Scientist: The target is the S23 ribosomal protein from Mesotoga: MGKSFAKDVYELTSFFPSDEKFGLVAQLRRAAVSVVSNIAEGAGKKHKKDFDHFLYLARGSLNETVAQLEISFEFGYMNRDRLDHIEMKAESINKML

The starting antibody Fv, numbered sequentially along each chain, is: VH: QVQLVESGGGLVKPGGSLRLSCAASGFTFSTAQMNWVRQAPGKGLEWVGRITNKGINYTTDHAAPVKGRFAISRDDSENTLYLQMNSLKTEDTAVYYCTTKLIRYDSSGFYILDVWGQGTMVTVSS VL: DIQMTQSPSSLSASVGDRVTITCRAGQSVRRFLNWYQQKPGKAPKLLIYAGSKLNSGVPSRFSGSGSGTDFTLTISSLQREDFATYYCQQVYNGRSFGGGTKVEIK

A model of the two together, with the target as the first chain:
Amino acid sequence: MGKSFAKDVYELTSFFPSDEKFGLVAQLRRAAVSVVSNIAEGAGKKHKKDFDHFLYLARGSLNETVAQLEISFEFGYMNRDRLDHIEMKAESINKML
Amino acid sequence: QVQLVESGGGLVKPGGSLRLSCAASGFTFSTAQMNWVRQAPGKGLEWVGRITNKGINYTTDHAAPVKGRFAISRDDSENTLYLQMNSLKTEDTAVYYCTTKLIRYDSSGFYILDVWGQGTMVTVSS
Amino acid sequence: DIQMTQSPSSLSASVGDRVTITCRAGQSVRRFLNWYQQKPGKAPKLLIYAGSKLNSGVPSRFSGSGSGTDFTLTISSLQREDFATYYCQQVYNGRSFGGGTKVEIK
Repeated sequence: MGKSFAKDVYELTSFFPSDEKFGLVAQLRRAAVSVVSNIAEGAGKKHKKDFDHFLYLARGSLNETVAQLEISFEFGYMNRDRLDHIEMKAESINKML
Repeated sequence: QVQLVESGGGLVKPGGSLRLSCAASGFTFSTAQMNWVRQAPGKGLEWVGRITNKGINYTTDHAAPVKGRFAISRDDSENTLYLQMNSLKTEDTAVYYCTTKLIRYDSSGFYILDVWGQGTMVTVSS
Repeated sequence: DIQMTQSPSSLSASVGDRVTITCRAGQSVRRFLNWYQQKPGKAPKLLIYAGSKLNSGVPSRFSGSGSGTDFTLTISSLQREDFATYYCQQVYNGRSFGGGTKVEIK
């Protein structure tokens, strides 16, 4: 699920204006990859405390990604159907955490 | 200096047609989502419609009162937004604005540059 | 079109007053709500976006709150330059405006 979310963010941001390459595109992709990375790191932990820590970090990265996607929608870089679709994936991930 | 300038307003009889233009300068027009907003004299703001950029295939969306009568188009090579108004009614009498939001980046992050033209008056009267 | 009901339609207040304006959407617009200020003869000015985020250059006495269907614009201590008409606008599905709230000097 996390890998599918990051893939969708990469595909979506490939359609953003080139002026955003070092702005919103970079920020969105970094935050989306961080969701996947923190889930994977947490899943490898033996102790519950360490596991919970990485899930907390993953939730933070997820919230950041969603906020930046919503800003991107406000600027007209994506349509509503795409926003709704990718946020459904984000909510599914949020429920698993 | 970011600027939007509307033109093409005037007096027209009910049932007539009029085409408004919006000339853009000082920003990359081709990547911006563009809107038309109107305001009847002494009344509130009313969204008319919008057109997306090339990346979302120039899709358009209109408010219900103008759907089917108004058409939004753009010419990215001329940095110009258009509003074709057909089957005009007296309730279409308003100042028509073109507007957009642009992202700008500074040391504290980003901010929104909210850009409006000065408007062009359309009067529909018999 | 998502109907936006703004209240009150007008109010009178004095400099220093706390002013609260509400906006209700006919269906959820999530956080996709903007607030604008308009003075006579001028184009509108964006104050708040995404329901609660203050745009650059807007005084901190302005704040927005709410999500879904119910939104509030608050001016914590009204200033002379704040006498204007205020509009909410949803930008989730279409981009409809509320009817406006005229803030007048008492």

Colleague: All structures here are modeled, so every effect on binding is a prediction rather than a measurement.

Scientist: Suppose VL Arg31 to Leu and VL Phe32 to Leu are introduced. What happens to binding?

Colleague: Probably little changes, and the starting design remains the template. Leu31 trades a salt bridge with target Glu70 for packing. Leu32 keeps target Glu70 and Phe73 but misses Leu83. Both gain backbone hydrogen bonds to Glu70, perhaps compensating.

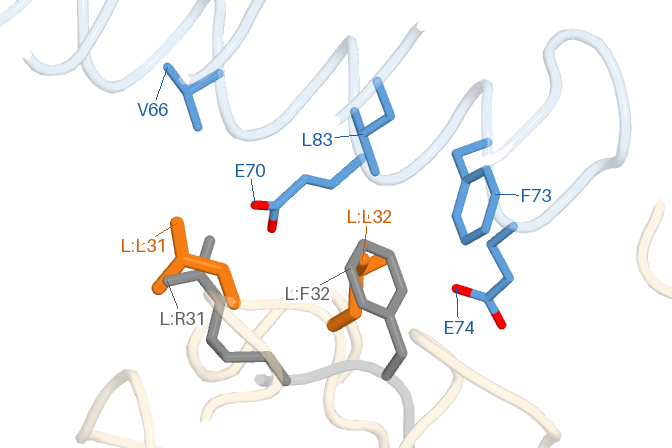
VL Arg31 to Leu and Phe32 to Leu near target Glu70, Phe73 and Leu83, with old side chains gray, new ones orange and target residues blue. Only one of the repeated predictions is pictured each time, with dashes for its possible hydrogen bonds; the description keeps to bonds found in a majority of the models.

Scientist: Would VH Thr31 to Ser with VL Ala50 to Ile disrupt binding?

Colleague: No, predicted binding improves, making this the template. Ser31 keeps target Pro17 and adds a hydrogen bond to Asp19. In CDR-L2, Ile50 reaches target Glu70 and Ile71, where the small alanine had no steady contact. Either substitution could be responsible.

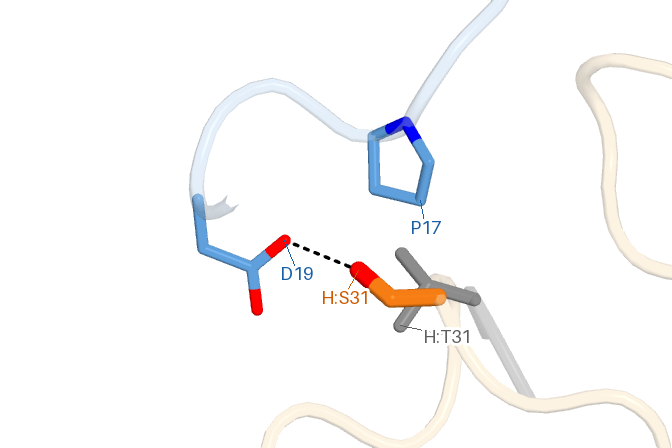
VH Thr31 to Ser beside target Pro17 and Asp19.

Scientist: How does VH Gly55 to Leu with VH Leu102 to Thr stack up against the template?

Colleague: Behind it, in the predictions. Leu55 gains packing on target Tyr77, but VH Ile56 loses it, and VL Tyr92 loses its hydrogen bond to target Asp84. Position 102 only grazes the target either way. Replacing glycine may strain CDR-H2.

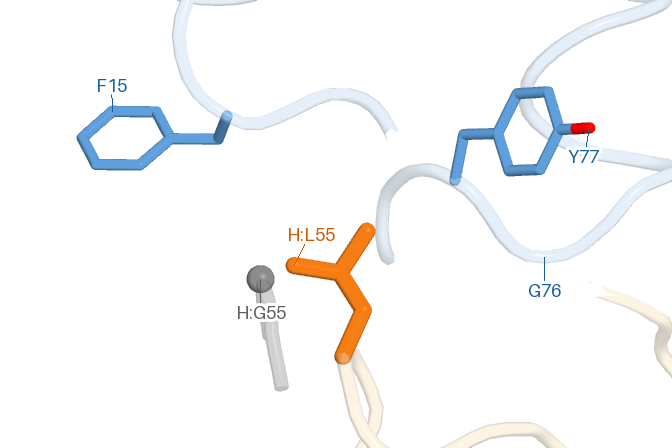
VH Gly55 to Leu near target Phe15, Gly76 and Tyr77.

Scientist: What if we introduce VH Phe110 to Arg and VL Arg30 to Lys?

Colleague: Binding likely improves, and both enter the template. In CDR-H3, Phe110 rested against target Ile71, whereas the long, polar arginine hydrogen-bonds to Gln27 and Gln68. Lys30 preserves salt bridges with target Asp84 and Glu87. Position 110 seems the likelier cause, though it isn't tested alone.

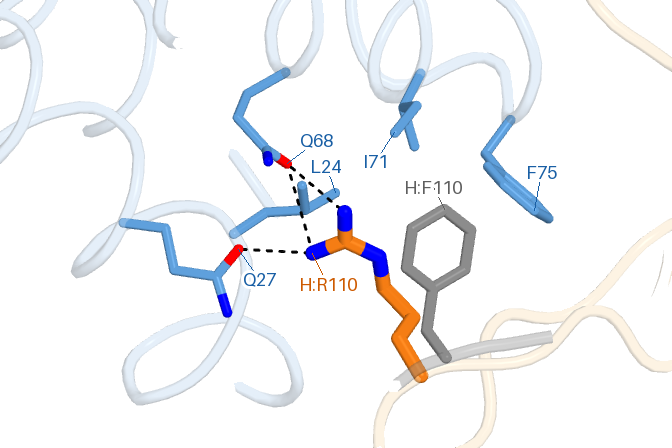
VH Phe110 to Arg among target Gln27, Gln68 and Ile71.

Scientist: Would VH Tyr105 to Ser with VL Tyr92 to Leu hurt binding?

Colleague: Yes, modeled binding weakens. Ser105 gives up tyrosine's contacts with target Glu20 and Gly23. Leu92, in CDR-L3, keeps target Phe73 and Arg80 but has no hydroxyl to bond with Asp84. VH Lys101 also loses its salt bridge to target Glu74.

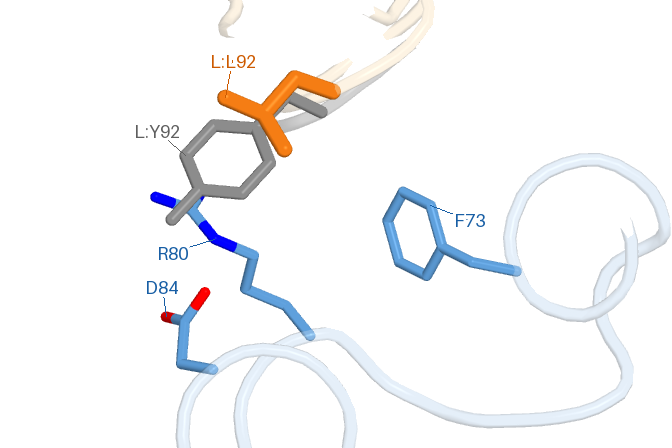
VL Tyr92 to Leu near target Phe73, Arg80 and Asp84.

Scientist: How does VH Lys101 to Arg with VH Arg110 to Gln compare?

Colleague: Roughly level in predicted binding, so the template stays. Arg101 retains the salt bridge to target Glu74, and Gln110 still bonds to target Gln27 and Gln68. Hydrogen bonding may matter more than charge at 110.

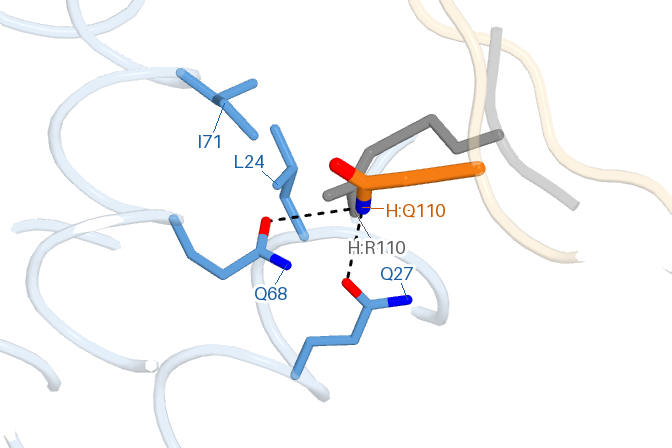
VH Arg110 to Gln beside target Gln27 and Gln68.

Scientist: Suppose VL Phe32 becomes Asp. What happens?

Colleague: Binding probably weakens sharply, and the complex can no longer be modeled reliably. The CDR-L1 ring lay against target Glu70, Phe73 and Leu83. Aspartate presumably sacrifices that hydrophobic packing while bringing negative charge near Glu70 and Glu74.

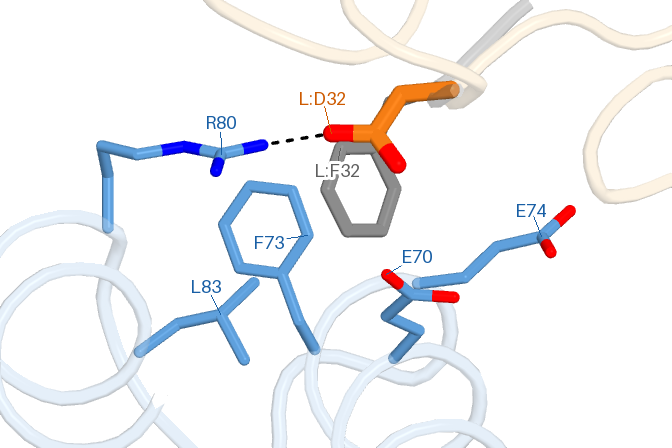
VL Phe32 to Asp among target Glu70, Phe73, Glu74 and Leu83.

Scientist: Would VH Ile56 to Thr with VL Arg31 to Gly disrupt binding?

Colleague: No, predicted binding looks undisturbed, and the template stands. Thr56 keeps target Tyr77 and Met78, adds Asn79, and hydrogen-bonds to the Gly76 backbone. Gly31 loses the salt bridge to target Glu70, so that bridge is either dispensable or offset.

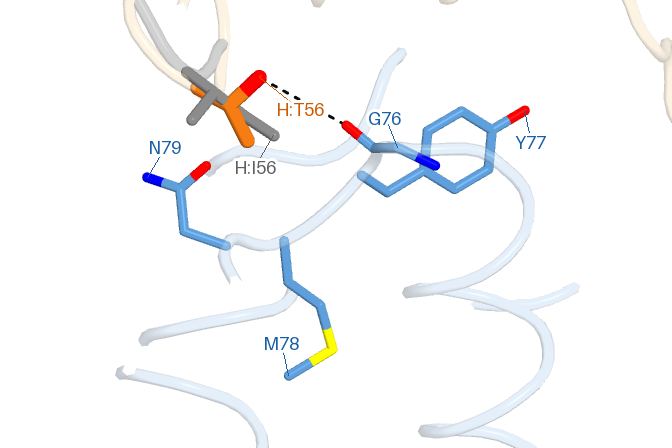
VH Ile56 to Thr beside target Gly76, Tyr77, Met78 and Asn79.

Scientist: Where does VH Thr28 to Tyr with VL Tyr92 to Ile stand?

Colleague: It is predicted to trail the template. Tyr28 replaces a hydrogen bond to target Asp19 with packing. Ile92 keeps only target Arg80, losing Phe73 and Asp84, and the VH Lys101 salt bridge goes again. Both variants replacing Tyr92 suffer, which implicates it, though each carries another substitution.

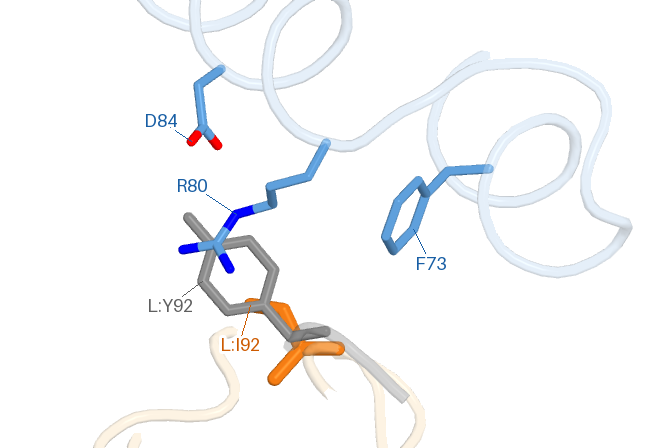
VL Tyr92 to Ile near target Phe73, Arg80 and Asp84.

Scientist: What would VH Ser31 to Asn do?

Colleague: Probably very little, so serine stays. This CDR-H1 residue still touches target Pro17, and asparagine hydrogen-bonds to Asp19. Serine makes that bond in some models but not the current template's, and regaining it brings no evident benefit.

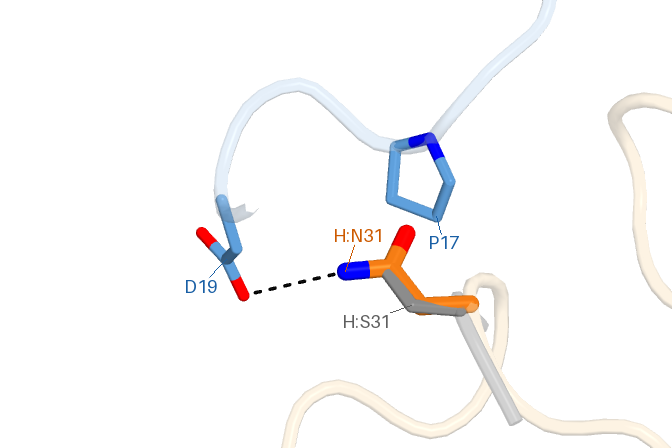
VH Ser31 to Asn beside target Pro17 and Asp19.

Scientist: Would VH Ser31 to Phe interfere with binding?

Colleague: No, modeled binding holds, and the template is unchanged. The ring lies against target Asp19 as well as Pro17, suggesting room for bulk but little reward for it.

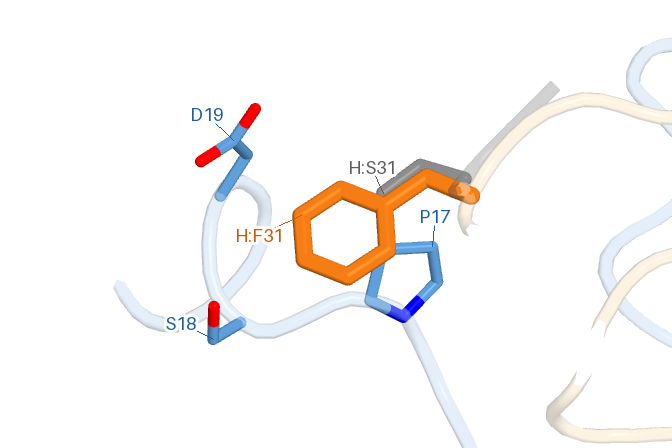
VH Ser31 to Phe beside target Pro17 and Asp19.

Scientist: How does VH Ser31 to Tyr with VH Ile103 to Val stack up?

Colleague: About even in the predictions, and neither is kept. Tyr31 adds packing on target Asp19 and a hydrogen bond to Ser18. The shorter Val103, in CDR-H3, keeps target Phe75 but loses Leu24 and Tyr77. VH Arg110 picks up Leu24, possibly compensating.

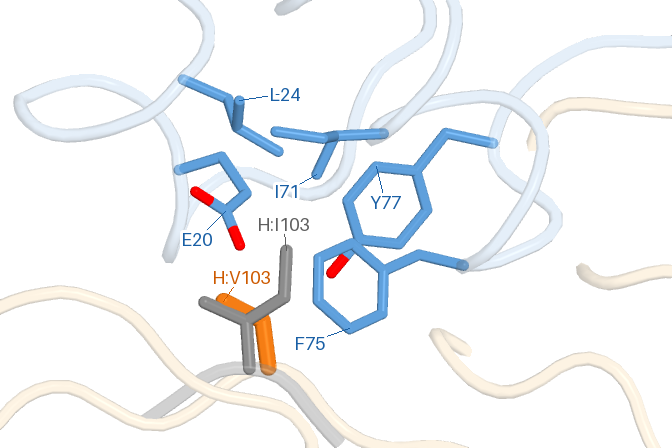
VH Ile103 to Val near target Leu24, Phe75 and Tyr77.

Scientist: Suppose we make VH Asn53 to Ser and VL Ile50 to Asn. What follows?

Colleague: Binding would probably weaken. VH position 53 is peripheral with either residue. Ile50 sat against target Glu70, Ile71 and Glu74, whereas Asn50 merely brushes the glutamates, and the VH Lys101 salt bridge disappears. Lost hydrophobic packing is a plausible cause.

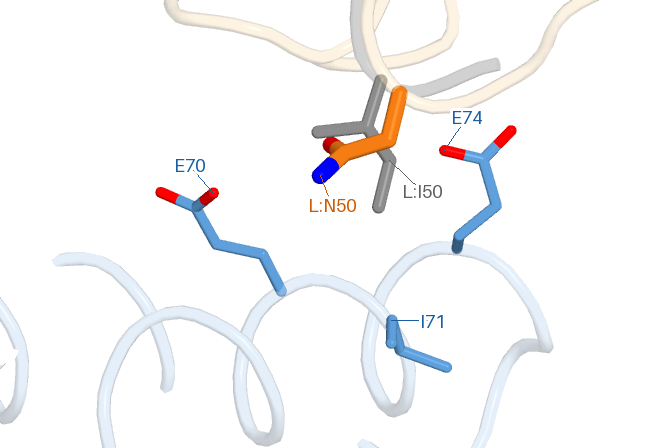
VL Ile50 to Asn near target Glu70, Ile71 and Glu74.

Scientist: Would VH Ser31 to Gly with VL Val91 to Ile disrupt binding?

Colleague: No, expected binding is similar, so the template remains. Gly31 loosens contact with target Pro17, while Ile91 firms up valine's faint contact with target Glu74. These small changes may cancel.

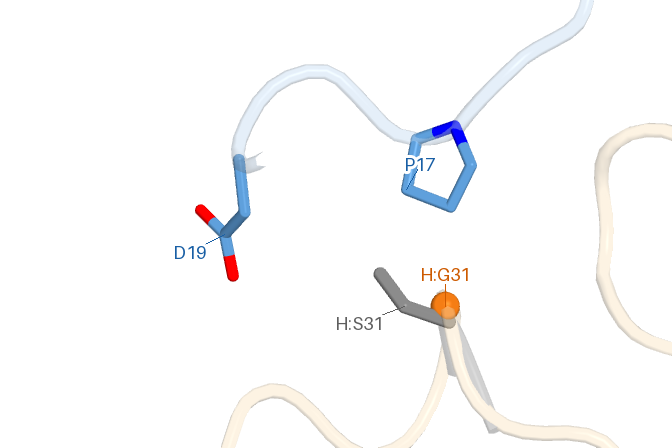
VH Ser31 to Gly near target Pro17 and Asp19.

Scientist: How does VH Tyr105 to His fare against the template?

Colleague: Roughly level, by prediction, and tyrosine stays. Histidine loses the hydrogen bond to target Glu20 and the packing on Glu20 and Gly23. Those contacts seem dispensable, which points further toward VL Tyr92 in the earlier variant containing VH Ser105.

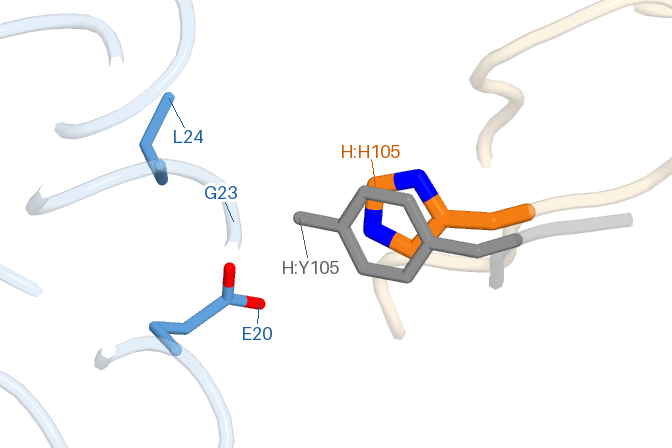
VH Tyr105 to His near target Glu20 and Gly23.

Scientist: And if VH Ile103 to Asn is introduced?

Colleague: Binding likely improves, and this becomes the template. Asparagine gives up target Leu24 and Tyr77, keeps Phe75, and takes over the Glu20 hydrogen bond from VH Tyr105. VH Arg110 gains packing on target Leu24 and Ile71, although VH Lys101 loses its salt bridge. The amide seems to suit this boundary between acidic and hydrophobic surface.

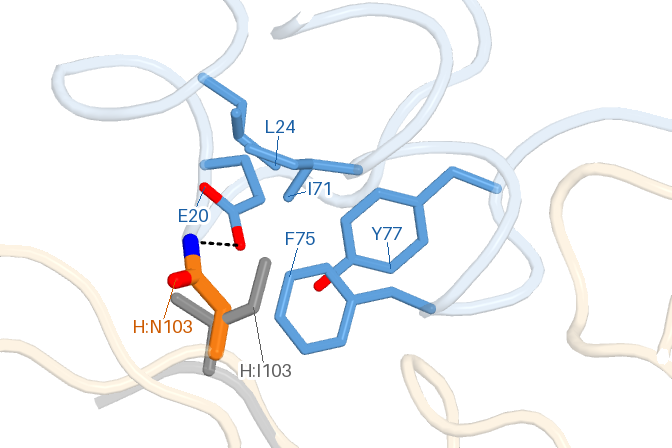
VH Ile103 to Asn among target Glu20, Leu24, Phe75 and Tyr77.

Scientist: Which design is best overall?

Colleague: That one, which is predicted to bind far better than the start, with a confidently modeled interface. It carries VH Thr31 to Ser, Ile103 to Asn and Phe110 to Arg, plus VL Arg30 to Lys and Ala50 to Ile: VH: QVQLVESGGGLVKPGGSLRLSCAASGFTFSSAQMNWVRQAPGKGLEWVGRITNKGINYTTDHAAPVKGRFAISRDDSENTLYLQMNSLKTEDTAVYYCTTKLNRYDSSGRYILDVWGQGTMVTVSS VL: DIQMTQSPSSLSASVGDRVTITCRAGQSVKRFLNWYQQKPGKAPKLLIYIGSKLNSGVPSRFSGSGSGTDFTLTISSLQREDFATYYCQQVYNGRSFGGGTKVEIK

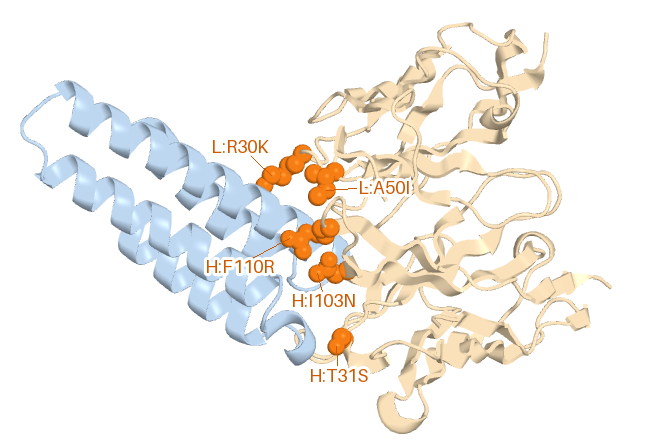
The final complex, with the target pale blue, the binder pale orange and side chains that differ from the start as orange spheres.

Scientist: What does this target want from a binder?

Colleague: The predictions favor hydrophobic packing combined with well-placed polar groups. In VL, that means Phe32, or perhaps leucine, against target Phe73, and Ile50 against target Ile71. Tyr92 offers a ring and hydroxyl to target Arg80 and Asp84, while a positive residue at 30 faces Asp84 and Glu87.

In VH, they favor Asn103 between target Glu20 and Phe75, and a long hydrogen-bonding side chain at 110 for Gln27 and Gln68. VH 31 tolerates many sizes, and VH 105 and VL 31 appear to have some freedom.

Above all, the predictions argue against aspartate at VL 32. Less certainly, since these come from paired substitutions, they disfavor aliphatic residues at VL 92, asparagine at VL 50, and VH Leu55 combined with Thr102.